# Reading a nanobody interface with a sulfur carrier protein

The starting design is a nanobody that rests its CDR loops and part of its framework against a largely helical face of the target, the bacterial molybdopterin synthase sulfur carrier subunit. All structures and binding effects here are model predictions, so experiments might disagree.

Target: MKIKLLGFGIVREIFGNQSIEIDVDEGLTVSGLRGVLETKYPKMMSLKSYMIALDEEYADENQEISNLHEIAVIPPVSGG

Starting design: QVQLVESGGGLVQPGGSLRLSCVASGFTFSSDTREAMGWFRQAPGKEREGLSLIDSRGRIITSYSDSVKGRFTISRDNAKNTVYLQMNSLKPEDTAVYYCVAYRAIRFRSIWYWGQGTQVTVSS

Numbering is sequential along each chain. The binder's Arg34 and Ala105 meet target Ser31, while its Leu53 and Tyr103 cover target Gly35. Its Ser110 and Trp112 hydrogen-bond to target Glu38, and its Phe40, Trp112 and Trp114 gather around target Met45.

## Mutant 1

What happens with lysine in place of both Leu53 and Arg107?

Prediction: The modelled interaction gets much weaker, and the starting design stays. Leu53 in CDR2 covered target Gly35, while Arg107 in CDR3 only grazed target Glu61. The mutant cannot be placed reliably, perhaps because burying a charge against the helix is costly.

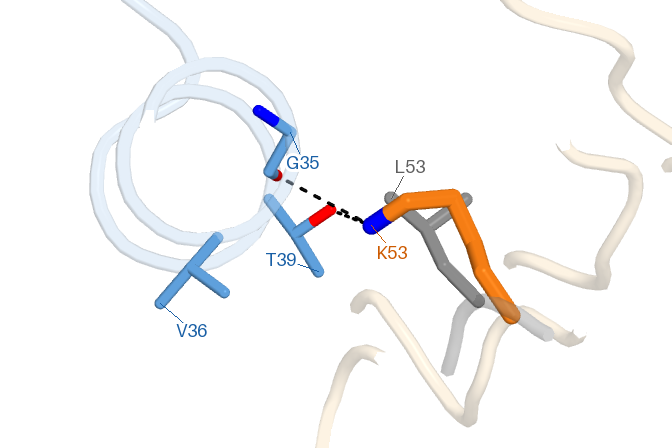
Lysine (orange) in place of Leu53 (gray), with target Gly35, Val36 and Thr39 (blue). Each close-up shows one of several predicted models, with close polar atoms joined by dashes; the description keeps to bonds found in a majority of the models.

## Mutant 2

What about histidine in place of Arg59, glutamate in place of Ile106 and aspartate in place of Phe108?

Prediction: Predicted binding is essentially unchanged, and nothing is kept. Position 59 loses its hydrogen bond to target Glu26's backbone, and 106 remains peripheral. Position 108 trades target Met51 for Ser49 but keeps its backbone bond to target Tyr50, which needs no aromatic ring.

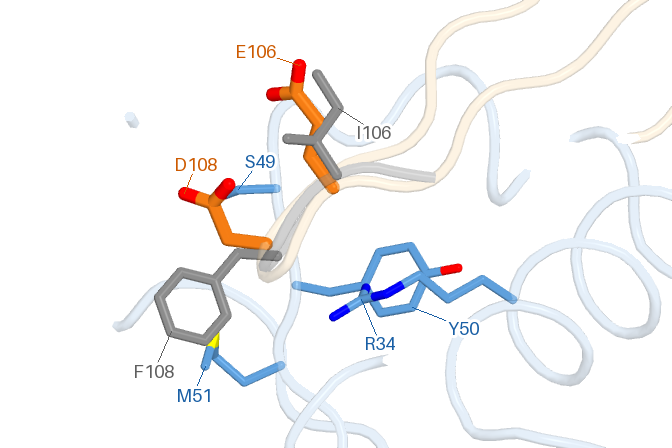
Aspartate at 108 and glutamate at 106, with target Ser49, Tyr50 and Met51.

## Mutant 3

How do glutamine in place of Ala105 and histidine in place of Arg107 fare?

Prediction: The modelled interaction stays about level, so neither is adopted. Gln105 reaches target Glu61 as well as Ser31, but binder Phe108 loses its backbone bond to target Tyr50, possibly offsetting that.

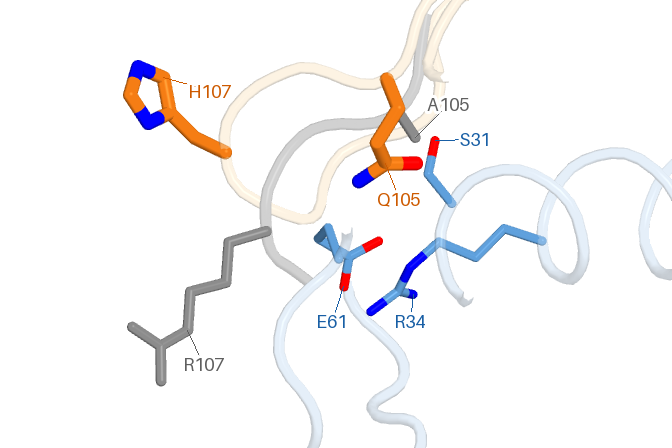
Glutamine at 105 and histidine at 107, with target Ser31, Arg34 and Glu61.

## Mutant 4

What follows from leucine in place of Ala105 and tyrosine in place of Ser110?

Prediction: This mutant underperforms in silico and is dropped. The small originals met target Ser31 and Glu38, respectively. Bulkier replacements may crowd the helix, though no dependable pose shows this.

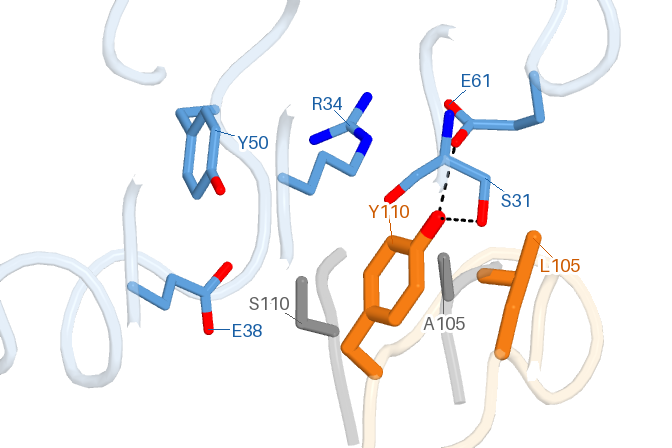
Tyrosine at 110 and leucine at 105, with target Ser31 and Glu38.

## Mutant 5

What do serine in place of Ala105 and glycine in place of Phe108 do?

Prediction: Predicted binding is improved, making this the best design so far. Ser105 stays against target Ser31 and adds a hydrogen bond to target Glu61. Position 108 exchanges target Tyr50 and Met51 for a backbone bond to target Arg34. Glycine's flexibility may let CDR3 resettle, but either swap could be responsible.

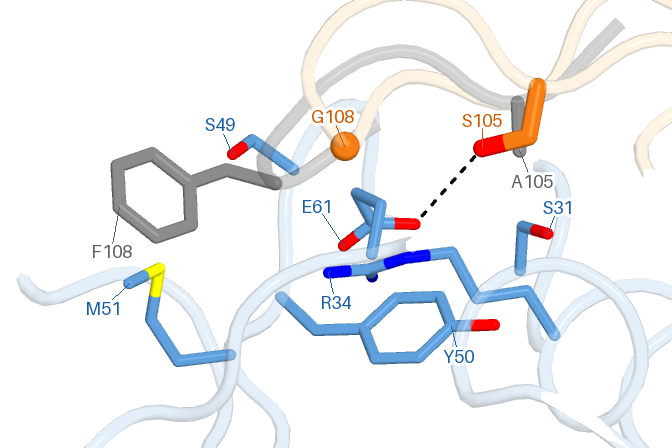
Glycine at 108 and serine at 105, with target Arg34, Tyr50 and Glu61.

## Mutant 6

How does valine in place of both Arg59 and Ser105 compare?

Prediction: It brings a predicted loss and is discarded. Position 59 gives up faint contacts around target Glu26. Val105 lies against target Ser31, Arg34 and Glu61 but has no hydroxyl for bonding. Binder Phe40, Ile61 and Tyr103 also lose some packing, which may outweigh new CDR1 contacts.

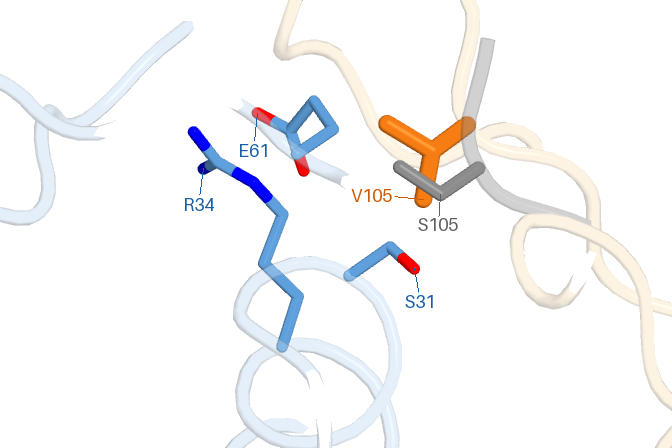
Valine at 105, with target Ser31, Arg34 and Glu61.

## Mutant 7

What comes of leucine in place of Tyr103 and glutamate in place of Arg109?

Prediction: Predicted binding is sharply reduced, so neither stays. Tyr103 hydrogen-bonded to the backbone of target Ser31 and Gly35, whereas leucine merely brushes Gly35. Position 109 loses its slight touch on target Lys48, and packing loosens elsewhere. The swaps' effects cannot be separated here.

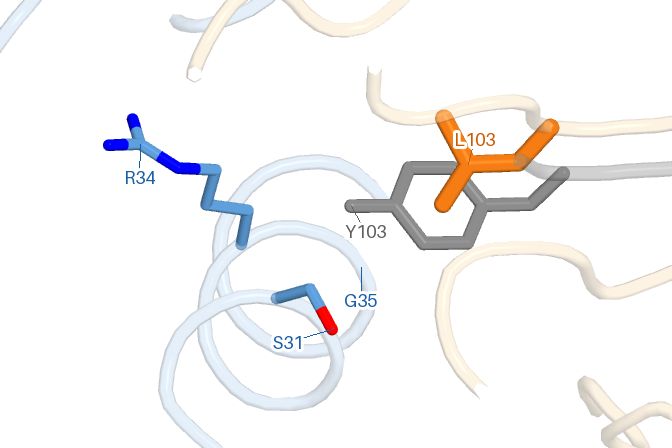
Leucine at 103, with target Ser31, Arg34 and Gly35.

## Mutant 8

What if the binder has asparagine in place of Arg34, lysine in place of Arg59 and glutamate in place of Tyr103?

Prediction: The modelled interaction gets far weaker, and all are dropped. Binder Arg34 had touched target Ser31 and bonded to target Asn62. No trustworthy pose emerges; shortening that residue while putting a charge over target Gly35 may remove too much support.

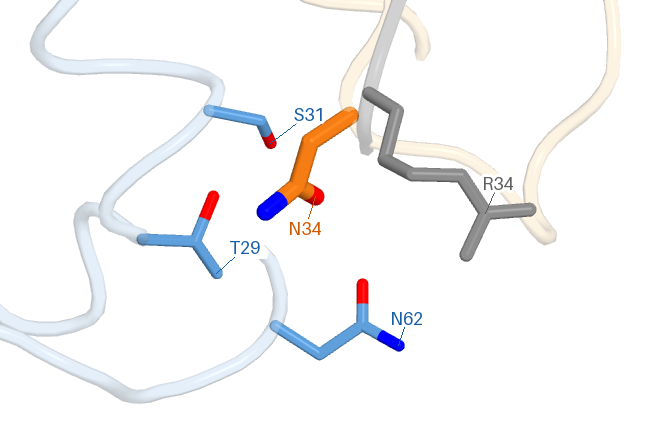
Asparagine at 34, overlaid on the earlier pose, with target Thr29, Ser31 and Asn62.

## Mutant 9

How does the binder respond to tyrosine in place of both Phe29 and Arg34?

Prediction: The mutant outperforms in silico, and both CDR1 swaps carry forward. Tyr34 gives up the bond to target Asn62 but covers target Ser31 and Gly32, while binder Ser105 gains a hydrogen bond to that serine. A flat ring plausibly suits the surface glycine leaves exposed. Tyr29 makes no lasting contact.

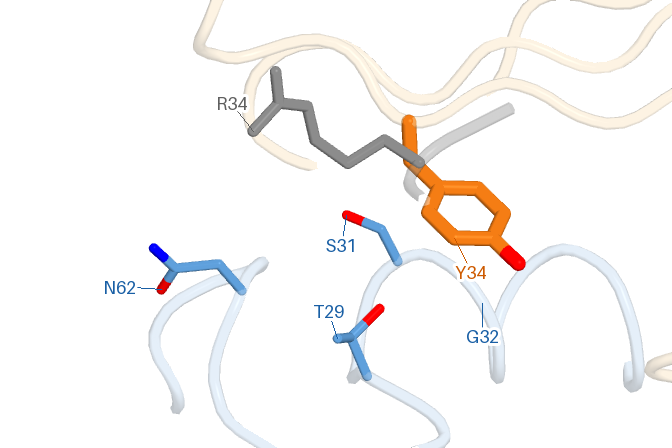
Tyrosine at 34, with target Ser31, Gly32 and Asn62.

## Mutant 10

What about lysine in place of Tyr34 and leucine in place of Thr62?

Prediction: Predicted binding is reduced, and neither is retained. Lys34 hardly reaches target Ser31, and binder Ser105 loses its hydrogen bond there. Leu62 meets target Val36 and Thr39 as threonine did, so the missing ring is the likelier cause.

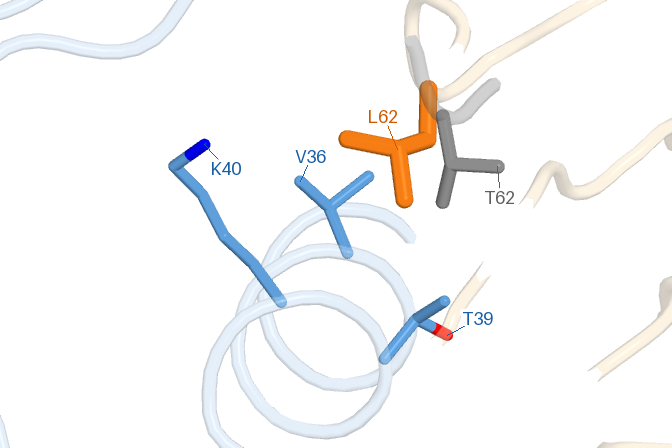
Leucine at 62, with target Val36, Thr39 and Lys40.

## Mutant 11

What happens with valine in place of Ile60, leucine in place of Tyr103 and valine in place of Ser105?

Prediction: A predicted gain makes this the best design so far. Val60 still skims target Asp25, Leu103 forfeits tyrosine's hydrogen bonds, and Val105 touches target Ser31 without bonding. These contacts do not explain the gain. Leu103 and Val105 each appeared in a losing mutant, so their surroundings seem to matter.

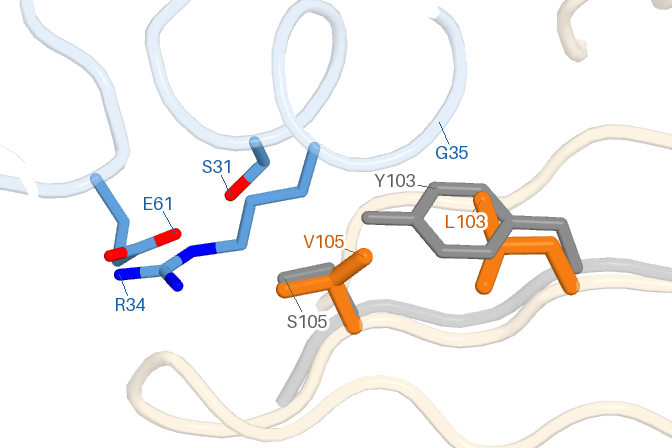
Valine at 105 and leucine at 103, with target Ser31, Arg34 and Gly35.

## Mutant 12

How does threonine in place of both Val105 and Ile111 fare?

Prediction: The modelled interaction gets weaker, so both are discarded. Threonine resembles valine in shape but is more polar, and here it only grazes target Ser31. Position 111 stays out of steady contact, suggesting that looser packing at 105 is responsible.

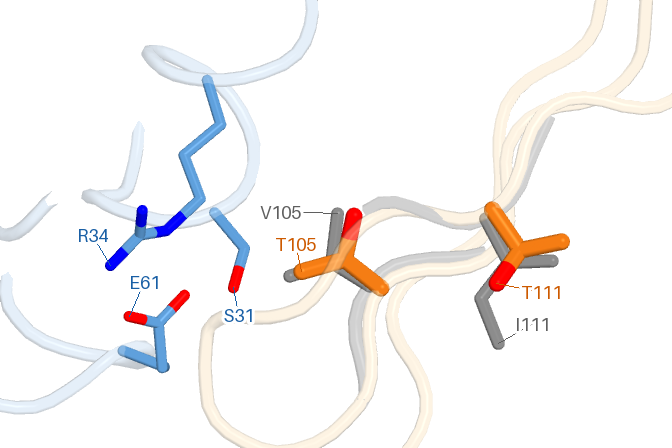
Threonine at 105 and 111, with target Ser31, Arg34 and Glu61.

## Mutant 13

What do glutamate in place of Arg109 and histidine in place of Ser110 do?

Prediction: Predicted binding is about the same, and neither is adopted. Glu109 remains marginal. His110 keeps the hydrogen bond to target Glu38 and reaches target Met45 and Lys48, but binder Gly108 loses its bond to target Arg34, perhaps cancelling the benefit.

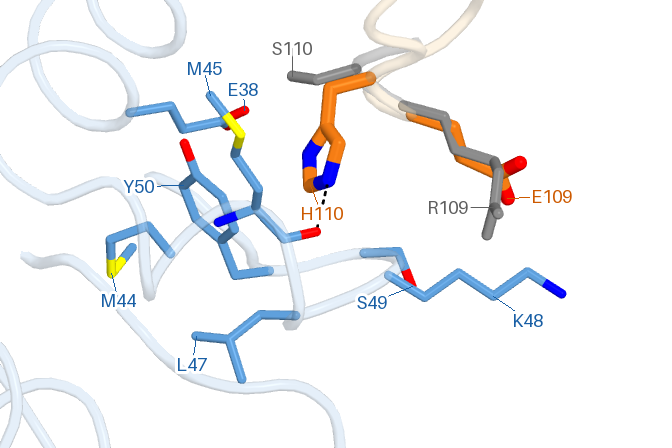
Histidine at 110 and glutamate at 109, with target Glu38, Met45 and Lys48.

## Mutant 14

What follows from glutamine in place of Arg59 and alanine in place of Val105?

Prediction: A large predicted loss rules the pair out. Gln59 scarcely meets target Asp25. Ala105 still touches target Ser31, but binder Gly108 no longer bonds to target Arg34. Valine may help brace this version of CDR3.

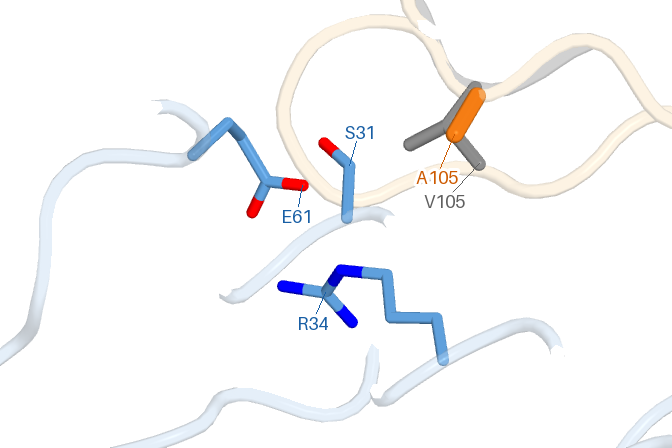
Alanine at 105, with target Ser31, Arg34 and Glu61.

## Mutant 15

How do glycine in place of Leu103 and glutamate in place of Arg109 compare?

Prediction: The mutant badly underperforms in silico and is dropped. Leu103 only brushed target Gly35, yet the pose now becomes uncertain. Glu109 was tolerated alongside His110, which points toward glycine, perhaps because the loop needs bulk at 103.

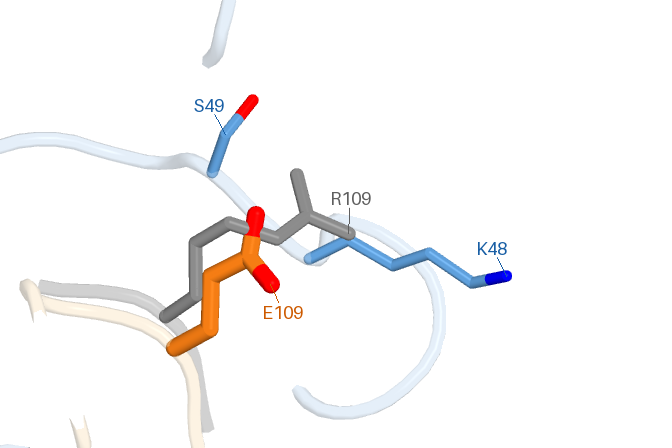
Glutamate at 109, with target Lys48 and Ser49.

## Mutant 16

What comes of glutamine in place of Tyr34 and lysine in place of Ile61?

Prediction: Predicted binding is greatly reduced, and neither stays. Gln34 lets go of target Ser31 and Gly32. Ile61 nestled among target Leu28, Gly32 and Val36, a nonpolar patch that lysine only skims and that probably suits its charge poorly.

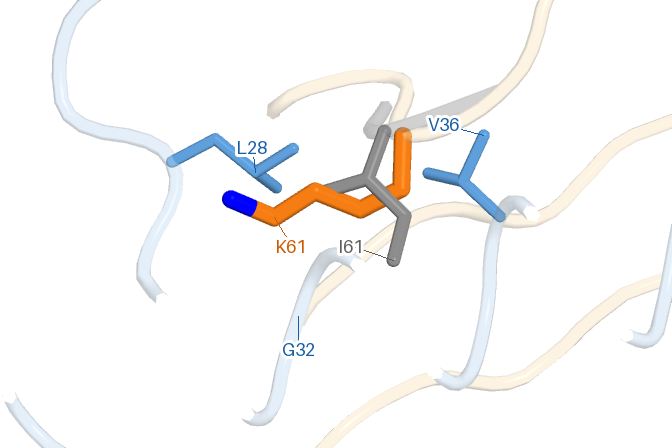
Lysine at 61, with target Leu28, Gly32 and Val36.

## Mutant 17

What about leucine in place of Tyr34, threonine in place of Val105 and asparagine in place of Arg109?

Prediction: The modelled interaction gets much weaker, and nothing is kept. Leu34 loses the ring's contacts, while Thr105 still meets target Ser31. New hydrogen bonds, from Asn109 to target Ser49 and from binder Glu35 to target Ser31 and Gly32, apparently cannot compensate.

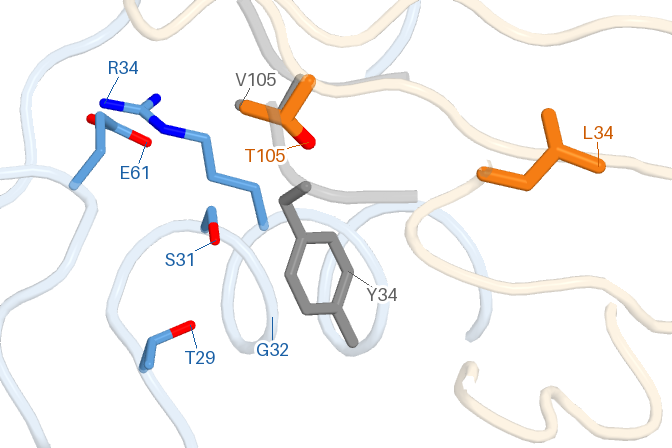
Threonine at 105 and leucine at 34, with target Ser31, Gly32 and Arg34.

## What does this target want?

Mutant 11 is the overall best, with a confidently modelled interface and far better predicted binding than the start. It carries Tyr29, Tyr34, Val60, Leu103, Val105 and Gly108.

Final design: QVQLVESGGGLVQPGGSLRLSCVASGFTYSSDTYEAMGWFRQAPGKEREGLSLIDSRGRVITSYSDSVKGRFTISRDNAKNTVYLQMNSLKPEDTAVYYCVALRVIRGRSIWYWGQGTQVTVSS

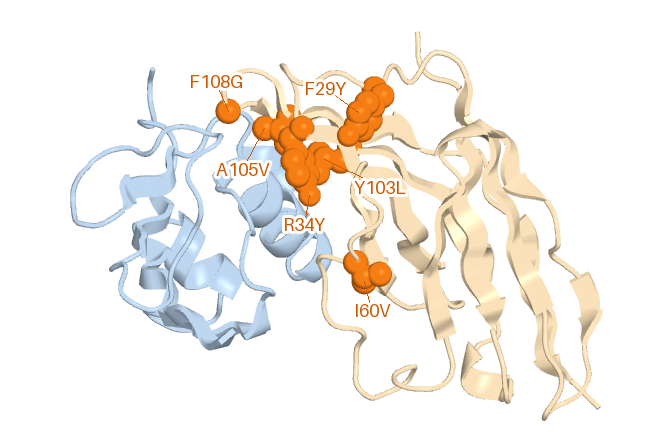
The final complex, with the target pale blue, the binder pale orange and changed side chains as orange spheres.

The predictions favor an aromatic ring at binder position 34 over target Ser31 and Gly32, with nonpolar Leu53 and Ile61 against target Gly35 and Val36. In CDR3 they favor a sizeable uncharged residue at 103, compact valine at 105, and glycine at 108 with its backbone bonded to target Arg34. Binder Ser110 and Trp112 supply hydrogen bonds to target Glu38, while the aromatics around target Met45 persist but are never varied.

Changes to avoid, judging from combined swaps, include lysine at 53 or 61, removing the ring at 34, and glycine or glutamate at 103. Extra hydrogen bonds alone do not reliably improve predicted binding.